# Mutating a minibinder against spermidine synthase

The target is spermidine synthase from Myxococcia, possibly a single domain of it.

Target sequence: MQEDQVIERVTLPDGKEMVLLRWETHIAIEVGGRPLMSSHDHGSEDELGRVVAERVADVAEPRVLIGGLGLGFTLRAALDGLPPTAQVVVAELVPAVVRWNREEHGELAGRPLDDPRVEVLVEDVGQVIRRSKQAFDAIVLDVDNGPDALVHKHNASLYMRAGLNRARLALRPGGLLAVWSAFASKTTTTLLEAVGFDVELTRASSTLPGAPRYYIWLAYRS

Starting binder sequence: SKEKISENLREEFKELIKEADKLKKILKKMKKPKSVKERFHLHNVKKSLYNIIDKAEYKEENMSEYFDEENKKLVKELKEKLKEAKELIEEKGL

Computed backbone of the complex, before any changes:
Amino acid sequence: MQEDQVIERVTLPDGKEMVLLRWETHIAIEVGGRPLMSSHDHGSEDELGRVVAERVADVAEPRVLIGGLGLGFTLRAALDGLPPTAQVVVAELVPAVVRWNREEHGELAGRPLDDPRVEVLVEDVGQVIRRSKQAFDAIVLDVDNGPDALVHKHNASLYMRAGLNRARLALRPGGLLAVWSAFASKTTTTLLEAVGFDVELTRASSTLPGAPRYYIWLAYRS
Amino acid sequence: SKEKISENLREEFKELIKEADKLKKILKKMKKPKSVKERFHLHNVKKSLYNIIDKAEYKEENMSEYFDEENKKLVKELKEKLKEAKELIEEKGL
Repeated sequence: MQEDQVIERVTLPDGKEMVLLRWETHIAIEVGGRPLMSSHDHGSEDELGRVVAERVADVAEPRVLIGGLGLGFTLRAALDGLPPTAQVVVAELVPAVVRWNREEHGELAGRPLDDPRVEVLVEDVGQVIRRSKQAFDAIVLDVDNGPDALVHKHNASLYMRAGLNRARLALRPGGLLAVWSAFASKTTTTLLEAVGFDVELTRASSTLPGAPRYYIWLAYRS
Repeated sequence: SKEKISENLREEFKELIKEADKLKKILKKMKKPKSVKERFHLHNVKKSLYNIIDKAEYKEENMSEYFDEENKKLVKELKEKLKEAKELIEEKGL
């Protein structure tokens, strides 16, 4: 990427560089030279937020945890479908991402952080989950880019199972864990079921040519 | 069971190999982008490639106890294809 397209560079605690880029009216985020997300293609974020809001529609005062803020599209879509009584907690580890959503770039997703139902925690979503007991009607996670899944090195099935069980315990009975991934995974389905979730898997594609497929697991705590 | 996890992994690695091959074919045809549409297309292709790399690394680091000999062979094949795709990006200045 040429430097004249760069809006801002941020050094993350691990030393990697997060770069905010502008391409005409759109923005993109890269970390360590790797593409992470953009304002151009957000159909998966829209669908994820919409479905989550739909699935808690019968709850009088739903409380929702969203892991990761990104460019705000999942949050925006969830807020559009949630009642005024809802509480939405967003856990975003990178302070610059929160700042970008509070500044002019927040306009891209309709400034979801201005919504009074939203509380932002500058924190690892795994830590929020760990301290929560029957606290949420829905939890939303991205397993491909989530920071928690990448820190467990020696026994993946145990650590993944433990993490999924912590998420289950953080949910109220009947609550929903929504998990997003770019890849089909029978292992993910098997682990969710083994922990005790009732699982529905959906498959969707971006409308853009050459764009990757994505999958959403909807896992219900009984 | 351990055997069921090992079988699921073989299927997942085969799918990742198939996706890596698709990305290599796309990259071979790509030129440096000249429009916003082409820039986002490249962005998505690169994002897909790095997602496969990260998934493969995660499985090696965290699930290798479930790797039978076929899984080890598939992982080696996948890593070679991913290396070739990264080399295409570098060589083309993408």

All structures and effects here come from computational predictions of the interface, not from measurement.

## Candidate 1: K46W

K46W, in the binder's second helix, is predicted to diminish binding. The lysine rests against target P35, whereas the tryptophan meets target F183 in a shifted pose. Binder E11 loses its salt bridge to target K186, and binder L16 and R39 leave target F183 and W23, respectively. The bulky ring probably cannot fit the original arrangement. The starting sequence remains the working design.

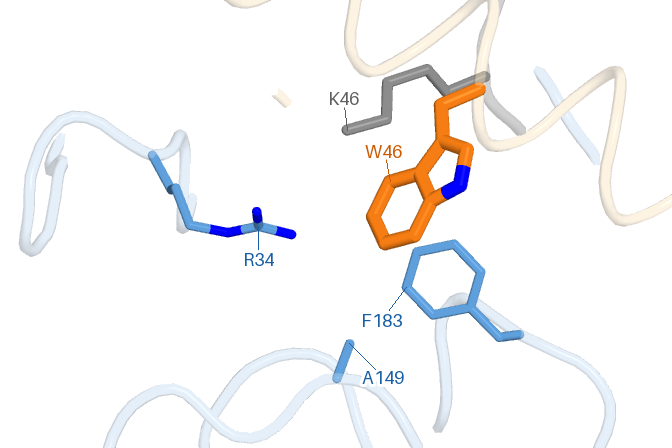
K46W near target R34 and F183, with the old binder overlaid on the new pose, the old side chain gray, the new orange and target residues blue. Each close-up shows one of several predicted models, with close polar atoms joined by dashes; the discussion ignores those that don't recur across predictions.

## Candidate 2: E11R and N44Y

With E11R and N44Y together, predicted binding is greatly reduced, and neither is kept. The binder cannot be placed reliably, so there are no new contacts to read. Arginine might repel target K186, the salt-bridge partner of E11. Tyrosine might be too large where N44 only grazes target D41 and L208. This pair cannot separate the two possibilities.

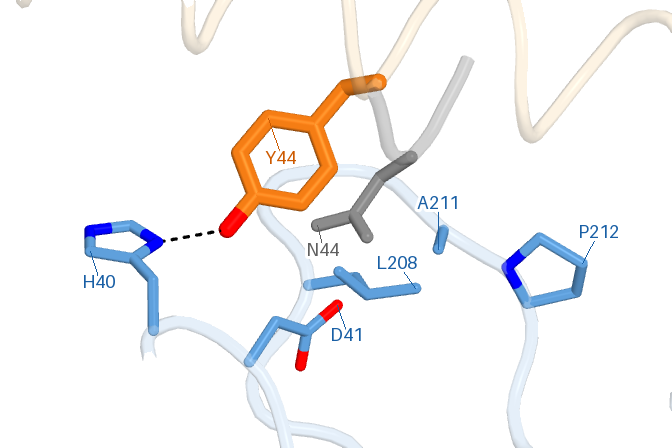
N44Y near target H40, D41 and L208.

## Candidate 3: H43F

H43F is predicted to boost binding. In the second helix, histidine touches target W23 and P35; phenylalanine keeps both and adds target A28 and M37. This patch is hydrophobic, so a nonpolar ring plausibly suits it better than a polar one. Binder K47 also reaches target P212, and binder S48 hydrogen-bonds to the backbone of target G210. H43F enters the working design.

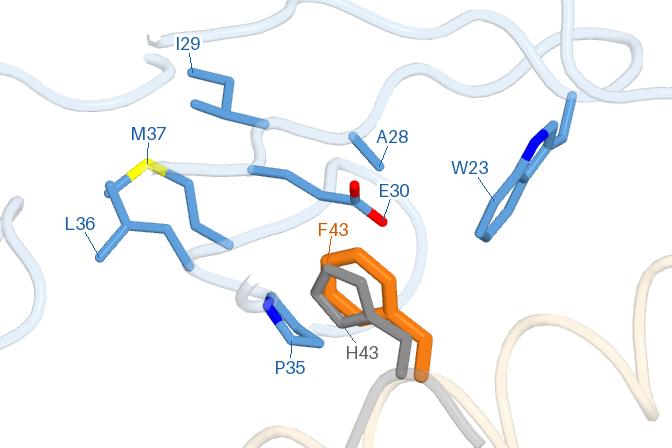
H43F among target W23, A28, P35 and M37.

## Candidate 4: F43W

F43W leaves predicted binding essentially unchanged. Tryptophan retains the phenylalanine's partners and extends to target I29, E30 and S38, but binder N44 loses a hydrogen bond to target D41. The gain and loss may cancel, a reminder that touching more residues need not help. F43 stays.

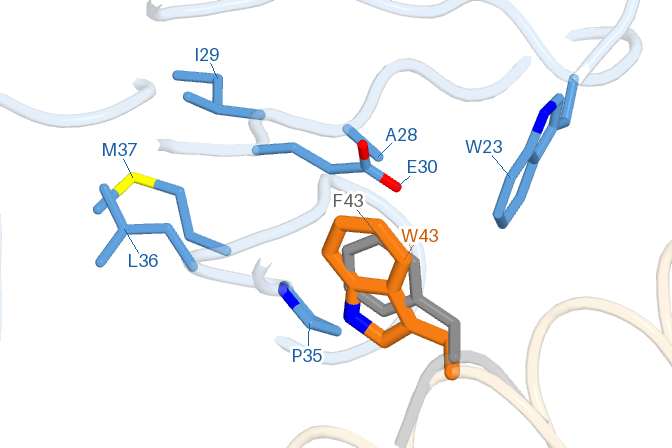
F43W beside target W23, I29, E30 and P35.

## Candidate 5: D54Y

D54Y makes a poorer predicted binder. The second-helix aspartate forms a salt bridge with target R34, while the tyrosine lies against target A184 and K186 in a different pose. The charge pair probably helps hold the helix in position, something a large neutral ring may fail to do. D54 is retained.

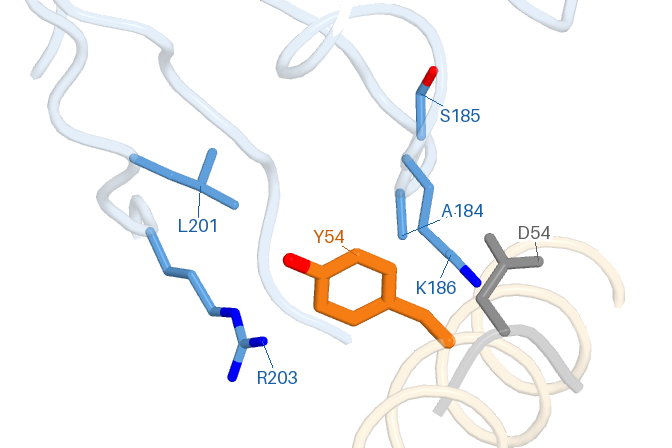
D54Y near target A184 and K186, with the old binder overlaid on the new pose.

## Candidate 6: E12D

Predicted binding is improved by E12D, in the first helix. Both acids hydrogen-bond to target S185 and T187 and to the backbone of K186 and T187, but aspartate also nestles against T187. Being one carbon shorter, it may draw the helix closer.

Consistent with that, binder L9, E15 and E19 gain contacts with target T187, A184 and F183, respectively, although those with target P212 and G210 disappear. E12D is carried forward alongside H43F.

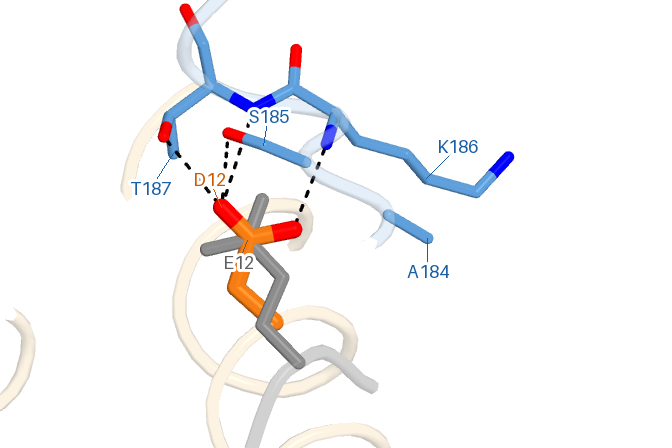
E12D beside target S185, K186 and T187.

## Candidate 7: D12W and F43K

Combining D12W with F43K gives a far poorer predicted binder, with no dependable pose. Tryptophan removes the carboxylate that hydrogen-bonds around target S185 and T187, and lysine brings a charge to the position facing the target's hydrophobic W23 patch. Either or both could be responsible, and both are discarded.

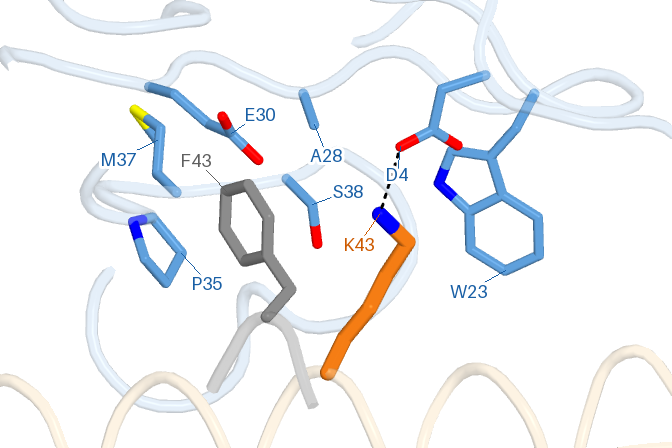
F43K near target W23, A28, P35 and M37.

## Candidate 8: I5M and N8A

Together, I5M and N8A are predicted to boost binding. Early in the first helix, isoleucine only brushes target R161, T187 and T190, whereas methionine settles against T187, T190 and L191. Alanine gives up the asparagine's hydrogen bond to target T190 but still touches K186 and T187.

The longer, flexible methionine may reach this target helix better, and alanine may stabilize the binder's own helix, but neither mutation is tested alone. Both join the working design.

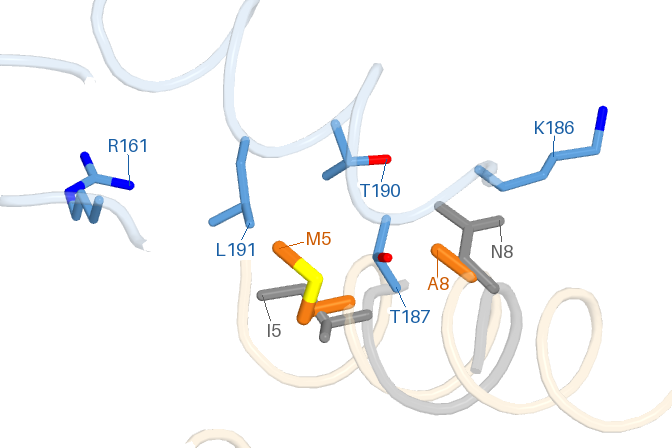
I5M and N8A beside target K186, T187, T190 and L191.

## Candidate 9: R39Y

R39Y makes little difference to predicted binding. The second-helix arginine's salt bridge with target D4 becomes a hydrogen bond and close contact from tyrosine, and both side chains touch target W23. Binder F43 loses W23, while binder K22 no longer sits near the like charge of target R213. These exchanges may balance out, and R39 stays.

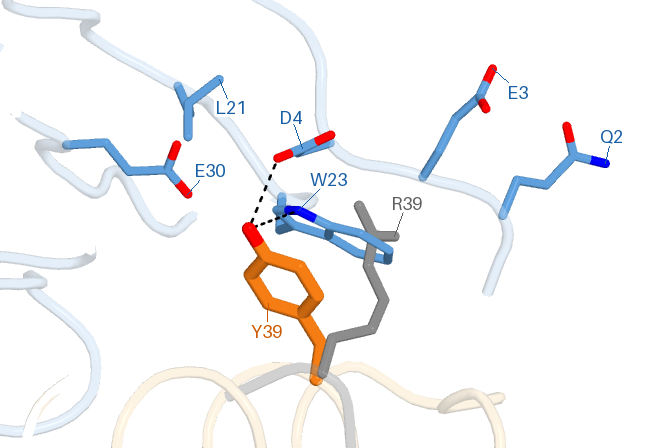
R39Y near target D4 and W23.

## Candidate 10: N51H and N62Q

Predicted binding holds steady with N51H and N62Q, both in the second helix. Histidine keeps the contact with target F183 and reaches target D144, hydrogen-bonding to its backbone. Where N62 rests on target M160, glutamine only skims A156, S157 and M160. One change may offset the other, or both may matter little. Neither is adopted.

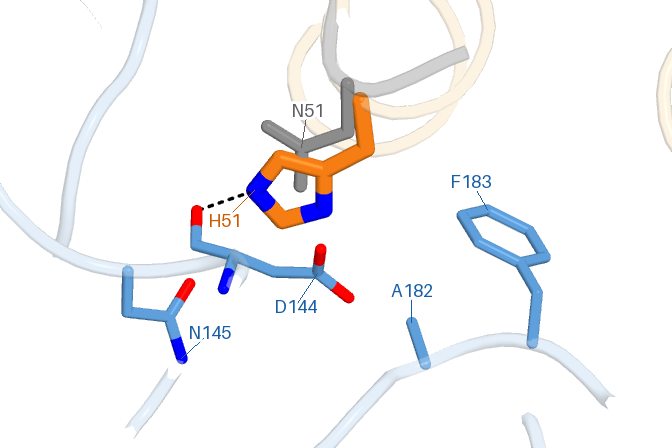
N51H beside target D144 and F183.

## Candidate 11: E19D and E61G

E19D with E61G yields a comparable predicted binder. In the first helix, the shorter acid still touches target F183 but loses the salt bridge to target R213; binder K22's potentially repulsive approach to R213 also vanishes, perhaps compensating. Binder position 61 makes no lasting target contact with either residue. The working design keeps both glutamates.

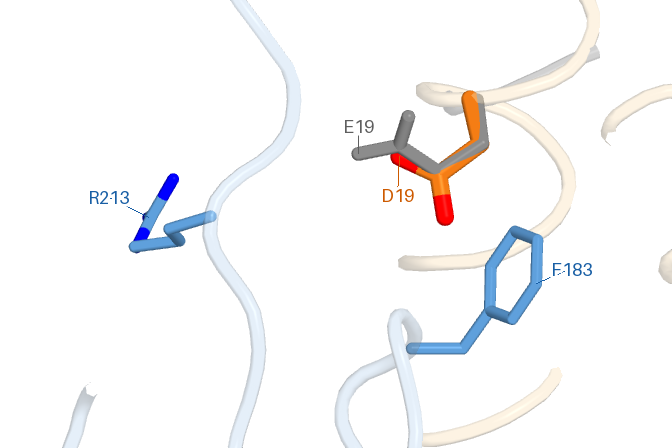
E19D near target F183 and R213.

## Candidate 12: E11V and R39Y

With E11V and R39Y, predicted binding is about the same. By now E11 touches target K186 without a salt bridge, and valine preserves that contact. Tyrosine gives up the arginine's bridge to target D4 and this time hydrogen-bonds to target W23, which binder F43 again loses. Binder K4 gains contact with target T190, and binder K55 a hydrogen bond to target S181. The trade appears even, and neither mutation is kept.

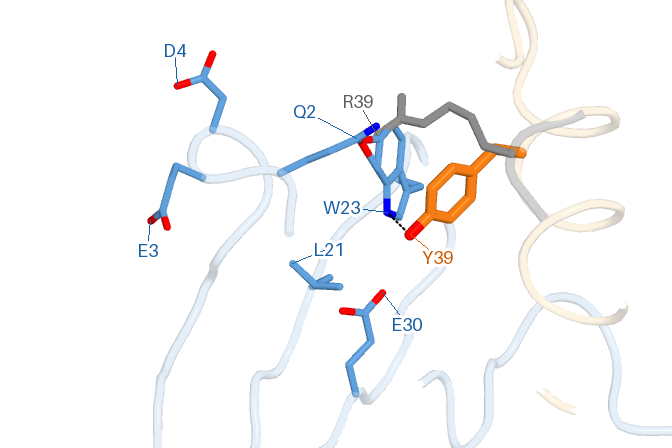
R39Y with target D4, L21 and W23.

## Candidate 13: D54Y

In the present working design, D54Y is predicted to diminish binding sharply. As in candidate 5, the salt bridge to target R34 goes, and tyrosine meets target A184 and K186 in another pose. The intervening first-helix mutations apparently cannot compensate, which supports an anchoring role for D54. It stays.

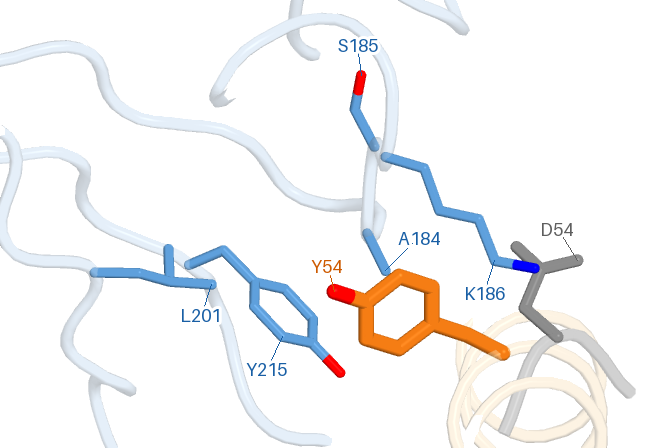
D54Y near target A184, K186 and Y215, with the old binder overlaid on the new pose.

## Candidate 14: K47R

K47R has no clear effect on predicted binding. Both second-helix side chains lie along target P35 and L36 and hydrogen-bond to the L36 backbone. Arginine loses the lysine's hydrogen bond to target N145, but binder N51 picks one up; a backbone hydrogen bond between binder Y50 and target R34 also goes. Either long, positive side chain seems adequate, and K47 remains.

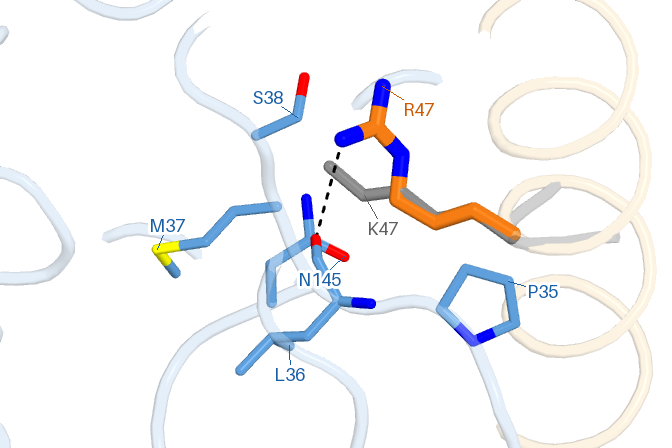
K47R beside target P35, L36 and N145.

## Candidate 15: E11R

On its own, E11R leaves predicted binding roughly unchanged and is not adopted. Arginine touches target K186 as glutamate does, despite bringing like charges together. This makes N44Y the likelier cause of candidate 2's result, though not a certain one, because E11 has a salt bridge to lose in that earlier background.

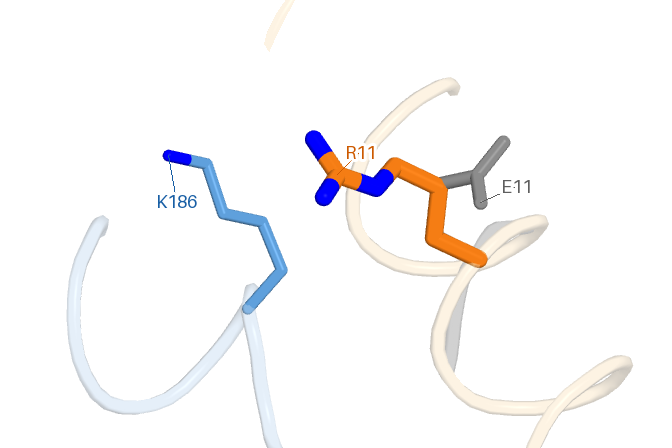
E11R next to target K186.

## The final design

Candidate 8 is the best overall. It carries I5M, N8A, E12D and H43F, has a confidently modelled interface, and is a far better predicted binder than the start.

Final binder sequence: SKEKMSEALREDFKELIKEADKLKKILKKMKKPKSVKERFHLFNVKKSLYNIIDKAEYKEENMSEYFDEENKKLVKELKEKLKEAKELIEEKGL

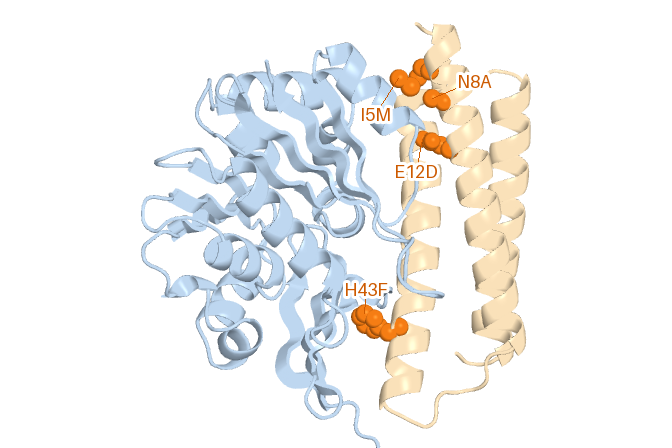
The final complex, with the target pale blue, the binder pale orange and side chains that differ from the start as orange spheres.

## What this target wants from a binder

On the binder's first helix, the predictions favor a short acid at position 12, hydrogen-bonding to target S185 through T187. They also favor methionine at 5 paired with alanine at 8, against the target helix bearing T187 and L191. Position 11 is permissive in the later background.

On the second helix, they favor a hydrophobic aromatic at 43 for target W23, A28, P35 and M37, with phenylalanine sufficient. Aspartate suits position 54, opposite target R34, and lysine or arginine suits 47. Binder F40 also covers target W23, and binder L16, I52 and K55 surround target F183, although no candidate tests these positions.

The predictions disfavor tryptophan at 46 and tyrosine at 54, both of which alter the pose. They also disfavor D12W combined with F43K and, less certainly, tyrosine at 44.